The binder covered a patch of strands and connecting loops on an ImmA/IrrE family metallo-endopeptidase from Anaerovibrio, a surface where aliphatic and aromatic side chains lie beside a polar loop. All structures and outcomes described here were computed predictions, and no binding was measured.

Target sequence: MPMNNTAIRQYVQELIEKHNTCSPFQLAELCGIQLVYAPIKSLQGYYIKSSRIKIIVISTEADDAHLGYICAHELGHALLHDKINMHYLTTKSYFPAGRYEREADVFATELMLAGSMEAGCHYEDFSIYDFMRSNGIPEKVAEALSTYHTNL

Starting minibinder, 66 residues: MKKEEIKEIGETLVEPIKEKFKGDPNLKLDASLEENKSTGDLFIIIEISEPGKPPEIAVADLSDLQ

In the starting model, the binder's first helix ran across the target from Leu43 and Ile40 to Val36 and Gln34. The binder's strands and loops met target Ile48, Ser51, Arg52 and Ile53, and its C-terminal stretch reached target Met86 and Tyr88. Each variant was built on and compared with the reference, meaning the best design so far, which was initially this starting sequence.

## Variant 1: P16M + A60M

P16M + A60M was predicted to be deleterious. Binder Pro16, in the first helix, had rested on target Ala38, and binder Ala60, in the third strand, on target Met86. Methionine needs more room than either residue, so crowding was a possible cause, but the variant could not be placed reliably enough to check.

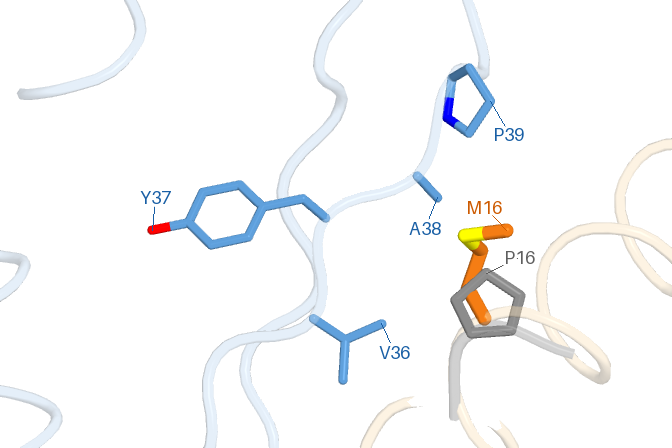
P16M is shown with the old side chain in gray, the new one in orange, and target Val36, Tyr37, Ala38 and Pro39 in blue. In every panel, a dashed line is a polar contact in that particular model; the text follows the consensus of the predictions, so the two can differ.

## Variant 2: F21I + E50Y

With F21I + E50Y, the modelled interaction got weaker. The binder gave up the Phe21 ring that had lain against target Gln34, along with the loop Glu50 charge that had paired with target Arg52. Either loss might have mattered, and no dependable arrangement emerged to show the new contacts.

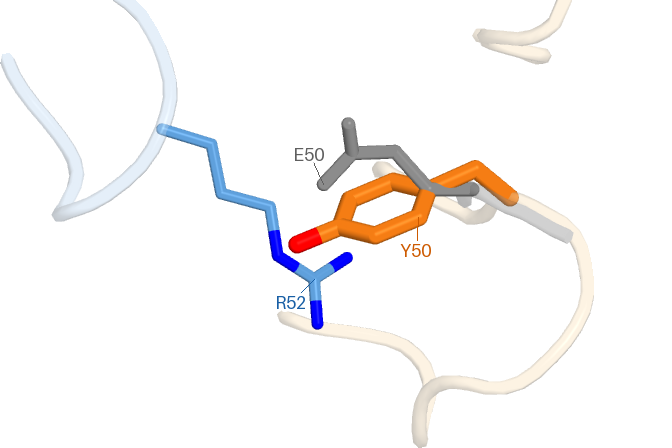
E50Y is shown beside target Arg52, with the variant laid onto the earlier design's pose.

## Variant 3: K20Y + D64Y

Predicted affinity decreased with K20Y + D64Y. Binder Lys20 had lain across target Gln34 and Val36 while hydrogen-bonding to the backbone of target Leu35, whereas binder Asp64 only grazed target Met86 and Tyr88. A rigid tyrosine may have been unable to follow the lysine's flexible path, although the variant's placement was too uncertain to tell.

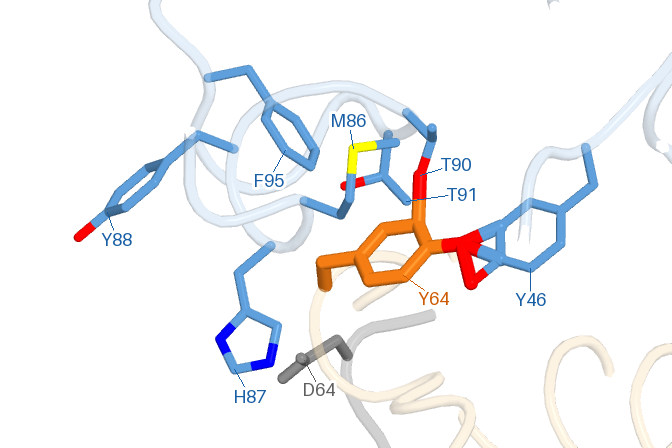
D64Y is shown with target residues including Met86, His87, Tyr88 and Phe95.

## Variant 4: K20R + F21W

K20R + F21W was computed to be unfavorable, leaving the starting design as the reference. Both original helix residues had touched target Gln34. The substitutions preserved positive charge and aromatic character but enlarged two adjacent side chains, perhaps beyond what the site could hold. The model did not settle on a trustworthy complex.

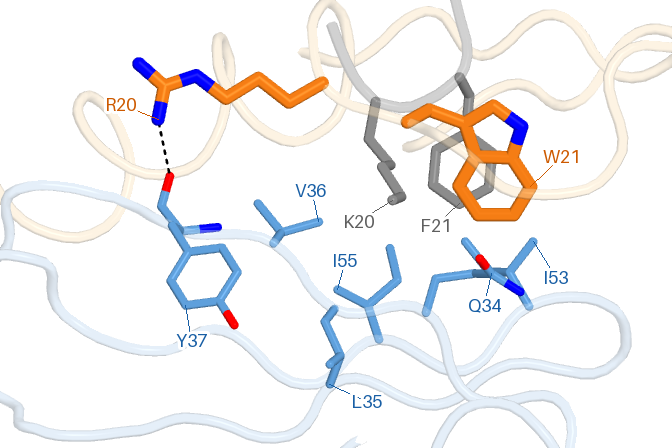
K20R + F21W is shown with target residues including Gln34, Leu35, Val36 and Ile55.

## Variant 5: L13M + E50Q

L13M + E50Q strengthened the modelled interaction and became the reference. In the binder's helix, Leu13 had contacted target Ile40, Tyr46 and Val57. Met13 instead reached target Leu43, Tyr46 and Tyr88, and its backbone hydrogen-bonded to that Tyr46. Binder Gln50 replaced the salt bridge to target Arg52 with a hydrogen bond and close packing.

Other helix contacts changed too: binder Ile17 gained target Tyr46, while binder Lys20 lost its bond to the target backbone. Flexible methionine may have fitted the hydrophobic surface better, but its contribution could not be separated from that of the glutamine.

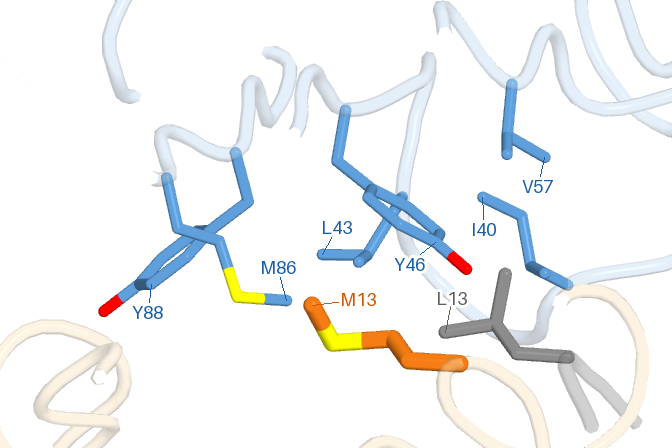
L13M is shown among target Ile40, Leu43, Tyr46, Val57, Met86 and Tyr88.

## Variant 6: L27I + D64S

L27I + D64S was predicted to be neutral and was not kept. Binder Ile27 met target Ile53 more lightly than leucine had, and binder Ser64, like the aspartate before it, only brushed target Tyr88. Such modest changes at two loop positions were consistent with the outcome.

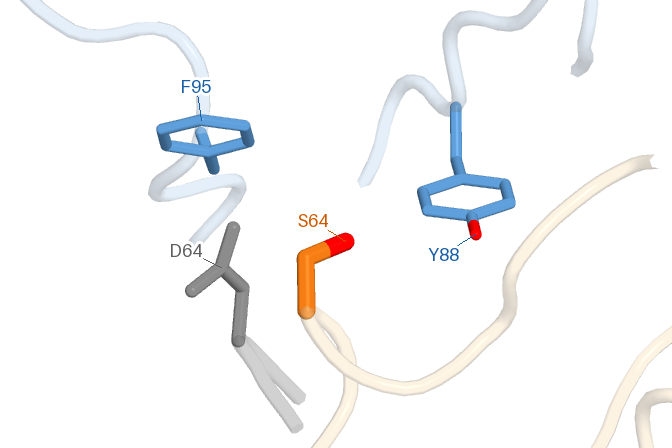
D64S is shown with target Tyr88 and Phe95.

## Variant 7: K20Q + Q50M

K20Q + Q50M lowered predicted affinity. Binder Gln20 stayed against target Val36 and added a hydrogen bond to target Gln34. Binder Met50 still lay on target Arg52 but lacked the amide that had hydrogen-bonded to it. The binder also shifted, losing the Met13 backbone bond and the Ile17 contact with target Tyr46. These losses may have outweighed the gains.

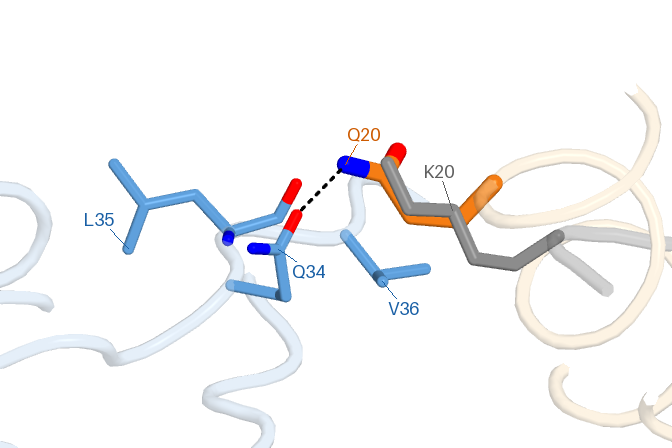
K20Q is shown with target Gln34, Leu35 and Val36.

## Variant 8: I17L + K20H

I17L + K20H was computed to be favorable, and both substitutions were carried forward. Binder Leu17 retained contact with target Tyr46 and Ile48 and also reached target Ile55. Binder His20 kept target Val36, touched the same Ile55 and hydrogen-bonded to target Gln34. Histidine offers a compact ring with polar nitrogens, which plausibly suited a spot where an amide adjoins aliphatic side chains, though leucine's different branching could equally have helped.

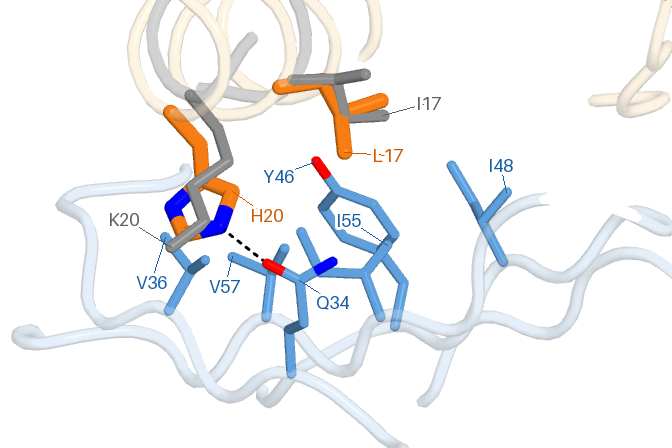
I17L + K20H is shown with target Gln34, Val36, Tyr46, Ile48, Ile55 and Val57.

## Variant 9: E8Q + L17W

The modelled interaction became much weaker with E8Q + L17W. Binder Glu8 had formed a salt bridge with target Lys41, which neutral glutamine cannot make. Binder Leu17 had fitted among target Tyr46, Ile48 and Ile55, where tryptophan may have been too bulky. No reliable complex was obtained to distinguish these explanations.

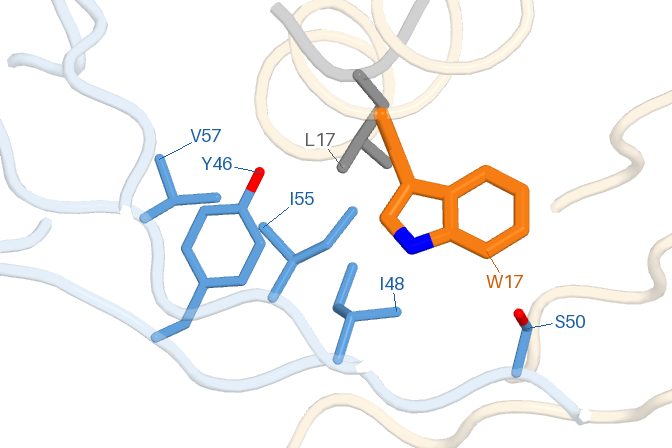
L17W is shown with target Tyr46, Ile48, Ser50, Ile55 and Val57.

## Variant 10: M13L + H20Y

M13L + H20Y was predicted to be strongly deleterious, and the binder's position became uncertain. The pair altered both the methionine lying on target Leu43, Tyr46 and Tyr88 and the histidine bonded to target Gln34. Leucine had been accommodated at binder position 13 in the starting design, while tyrosine at 20 had now appeared in two unfavorable variants. That cast suspicion on the larger ring without isolating it.

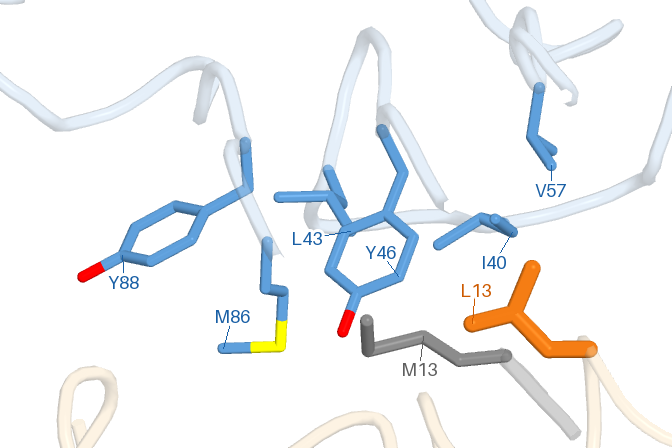
M13L is shown with target residues including Leu43, Tyr46 and Tyr88.

## Variant 11: P54E + E56L

Predicted affinity fell sharply with P54E + E56L. Binder Glu56, in the third strand, had hydrogen-bonded to target Ser50 and Ser51 and formed a salt bridge with target Arg52. A leucine side chain can do neither. Binder Pro54 had bonded to the same arginine through its backbone, and replacing it may have loosened the loop. The new contacts could not be assigned with confidence.

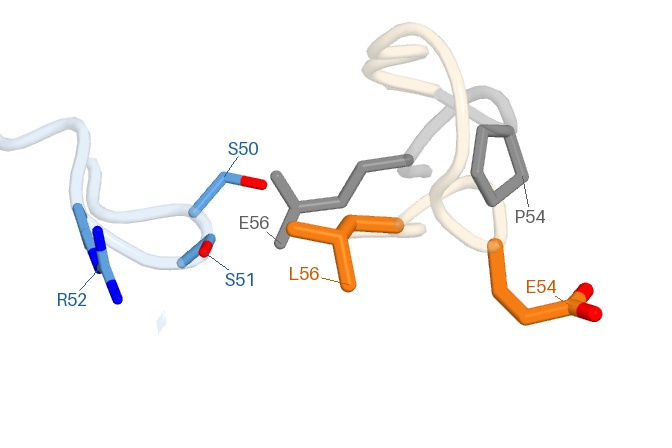
P54E + E56L is shown with target Ser50, Ser51 and Arg52.

## Variant 12: L62A + L65I

L62A + L65I was computed to be highly unfavorable. Both leucines in the binder's C-terminal loop had leaned on target Tyr88. Afterwards, binder Ala62 only skimmed target Leu43, and binder Ile65 had no consistent partner. The binder shifted and lost its salt bridge to target Lys41, suggesting that the size and shape of these loop side chains had helped to position the whole protein.

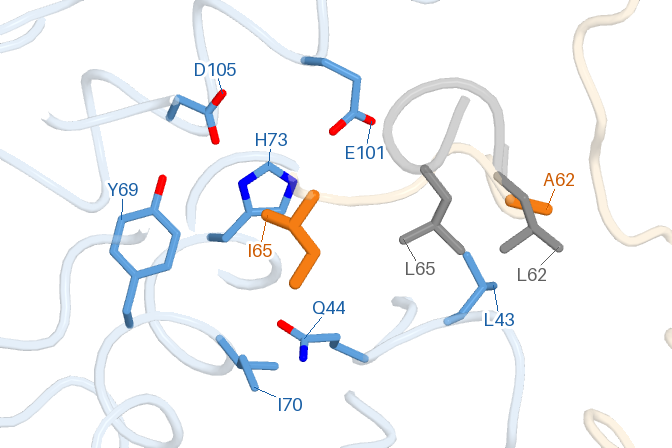
L62A + L65I is shown with target residues including Leu43, Gln44 and Tyr69, with the old binder laid onto the new pose.

## Variant 13: I46L + D64P

I46L + D64P left predicted affinity essentially unchanged, so the reference stood. In the binder's second strand, Leu46 contacted target Ile48 as isoleucine had. Binder Pro64 lost the aspartate's backbone hydrogen bond and most of its contact with target Tyr88, which suggested that not every modelled hydrogen bond contributes much.

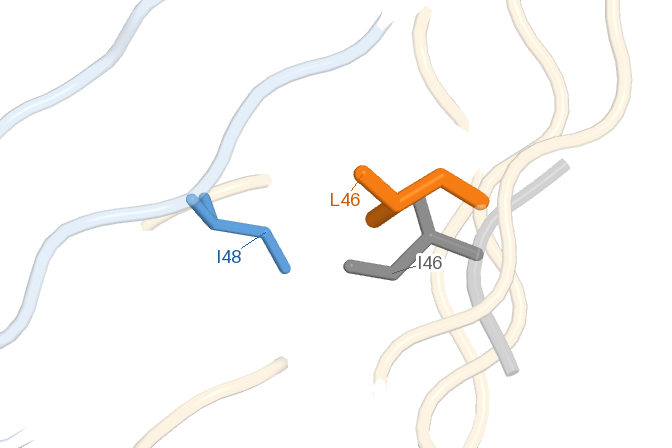
I46L is shown beside target Ile48.

## Variant 14: I46D + K53Q

I46D + K53Q greatly weakened the modelled interaction. Binder Asp46 scarcely reached target Ile48, and binder Gln53 kept little of the lysine's contact with target Arg52. The hydrogen bond from binder Gln50 to that arginine also disappeared. Since leucine had been tolerated at position 46, placing a short, charged side chain against a hydrophobic partner was a likely cost, although K53Q may have added to it.

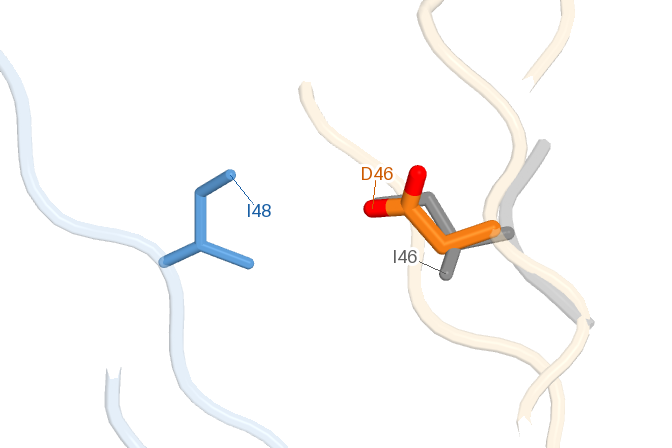
I46D is shown beside target Ile48.

## Variant 15: I9V + P16A

Predicted affinity increased with I9V + P16A, which became the reference. Binder Ile9 had touched target Lys41, Ser42 and Leu43, whereas the smaller Val9 sat against target Ile40 and Leu43. Binder Ala16 kept the contact with target Ala38.

The binder shifted, bringing its Thr12 onto target Pro39 and its Met13 onto target Val57 while giving up the salt bridge to target Lys41. Alanine generally suits a helix better than proline, and valine may have let the helix settle differently, but neither was tested alone.

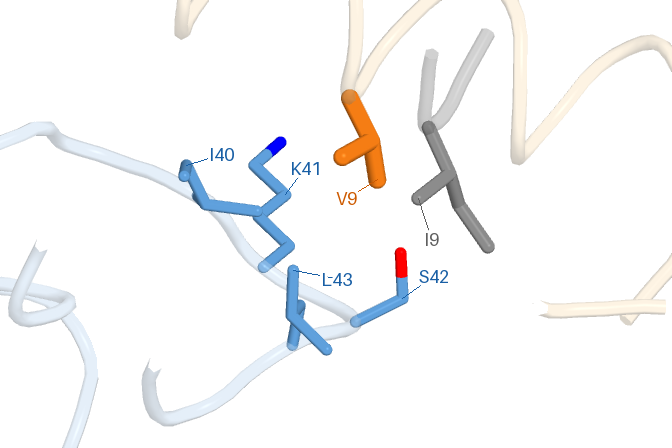
I9V is shown with target Ile40, Lys41, Ser42 and Leu43.

## Variant 16: E5T + M13Q

For E5T + M13Q, the prediction was strongly deleterious, with no convincing placement of the binder. Binder Glu5 had made only glancing contact with target Ser42, but binder Met13 had nestled against target Tyr46 and Val57. Glutamine is similar to methionine in length, so its polar amide on this hydrophobic surface seemed the likelier problem.

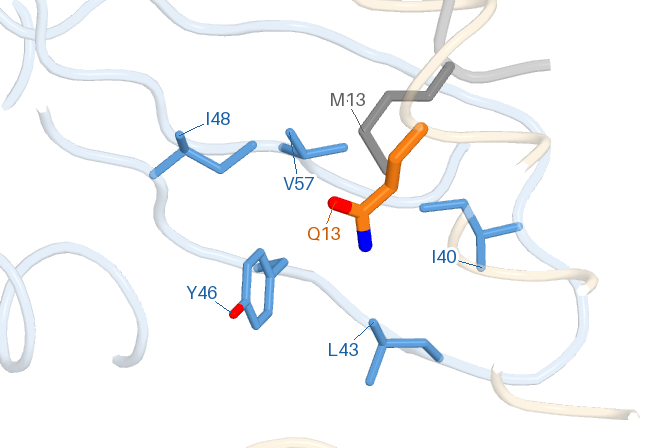
M13Q is shown with target Ile40, Leu43, Tyr46, Ile48 and Val57.

## Variant 17: H20Y + E56K

H20Y + E56K was computed to be unfavorable. The binder adopted a different pose, in which neither new residue held a steady contact. Binder His20 had bonded to target Gln34, and binder Glu56 to the target loop from Ser50 to Arg52. Reversing the charge beside that arginine probably caused repulsion, while tyrosine at 20 again remained a possible contributor.

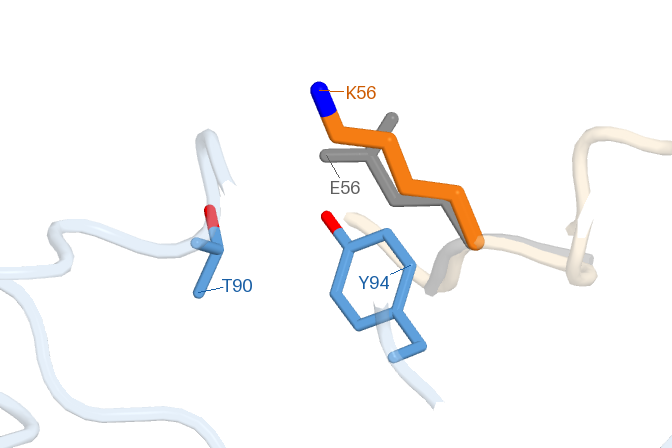
E56K is shown with target Thr90 and Tyr94, with the old binder laid onto the new pose.

## Variant 18: L27I + K53L

L27I + K53L was predicted to be beneficial and was kept. Binder Ile27 pressed against target Ile53, which leucine had only grazed in the reference. Binder Leu53 maintained contact with target Arg52, and binder Gln50 regained its hydrogen bond to that residue. Removing a positive charge beside the arginine while preserving a nonpolar contact may have helped. L27I had been part of neutral variant 6, but on a different background, so its share remained unclear.

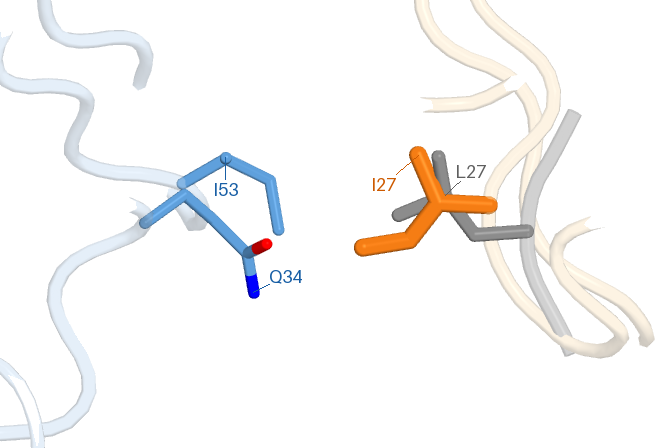
L27I is shown with target Gln34 and Ile53.

## The resulting design

Variant 18 was the best design overall, with a confidently modelled interface and a much stronger predicted interaction than the starting design. It carried I9V + L13M + P16A + I17L + K20H + L27I + E50Q + K53L.

Final sequence: MKKEEIKEVGETMVEALKEHFKGDPNIKLDASLEENKSTGDLFIIIEISQPGLPPEIAVADLSDLQ

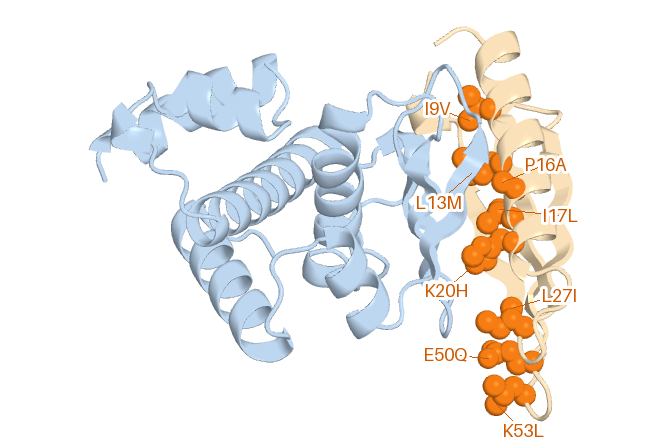
The whole final complex is shown with the target in pale blue, the binder in pale orange and the side chains that differ from the start as orange spheres.

Because substitutions came in pairs, the preferences at single positions were inferences. Along the binder's first helix, the predictions favored moderately sized nonpolar side chains: Val9 against target Ile40 and Leu43, Met13 against target Ile40, Tyr46 and Val57, and Leu17 against target Val36 and Ile55. They also favored a small Ala16 over target Ala38 and a compact His20 able to hydrogen-bond to target Gln34.

Facing the target loop from Ser50 to Arg52, the favored binder offered an acidic Glu56, a hydrogen-bonding Gln50, the backbone of Pro54 and an uncharged Leu53. Aliphatic residues at binder positions 27 and 46 covered target Ile53 and Ile48, respectively, and binder Leu62 and Leu65 ended up on target Tyr46 and Leu43.

The predictions argued against variants with large aromatic rings at binder positions 17 or 20, a polar side chain at 13, a charge at 46, loss of the acid at 56, or joint replacement of the leucines at 62 and 65.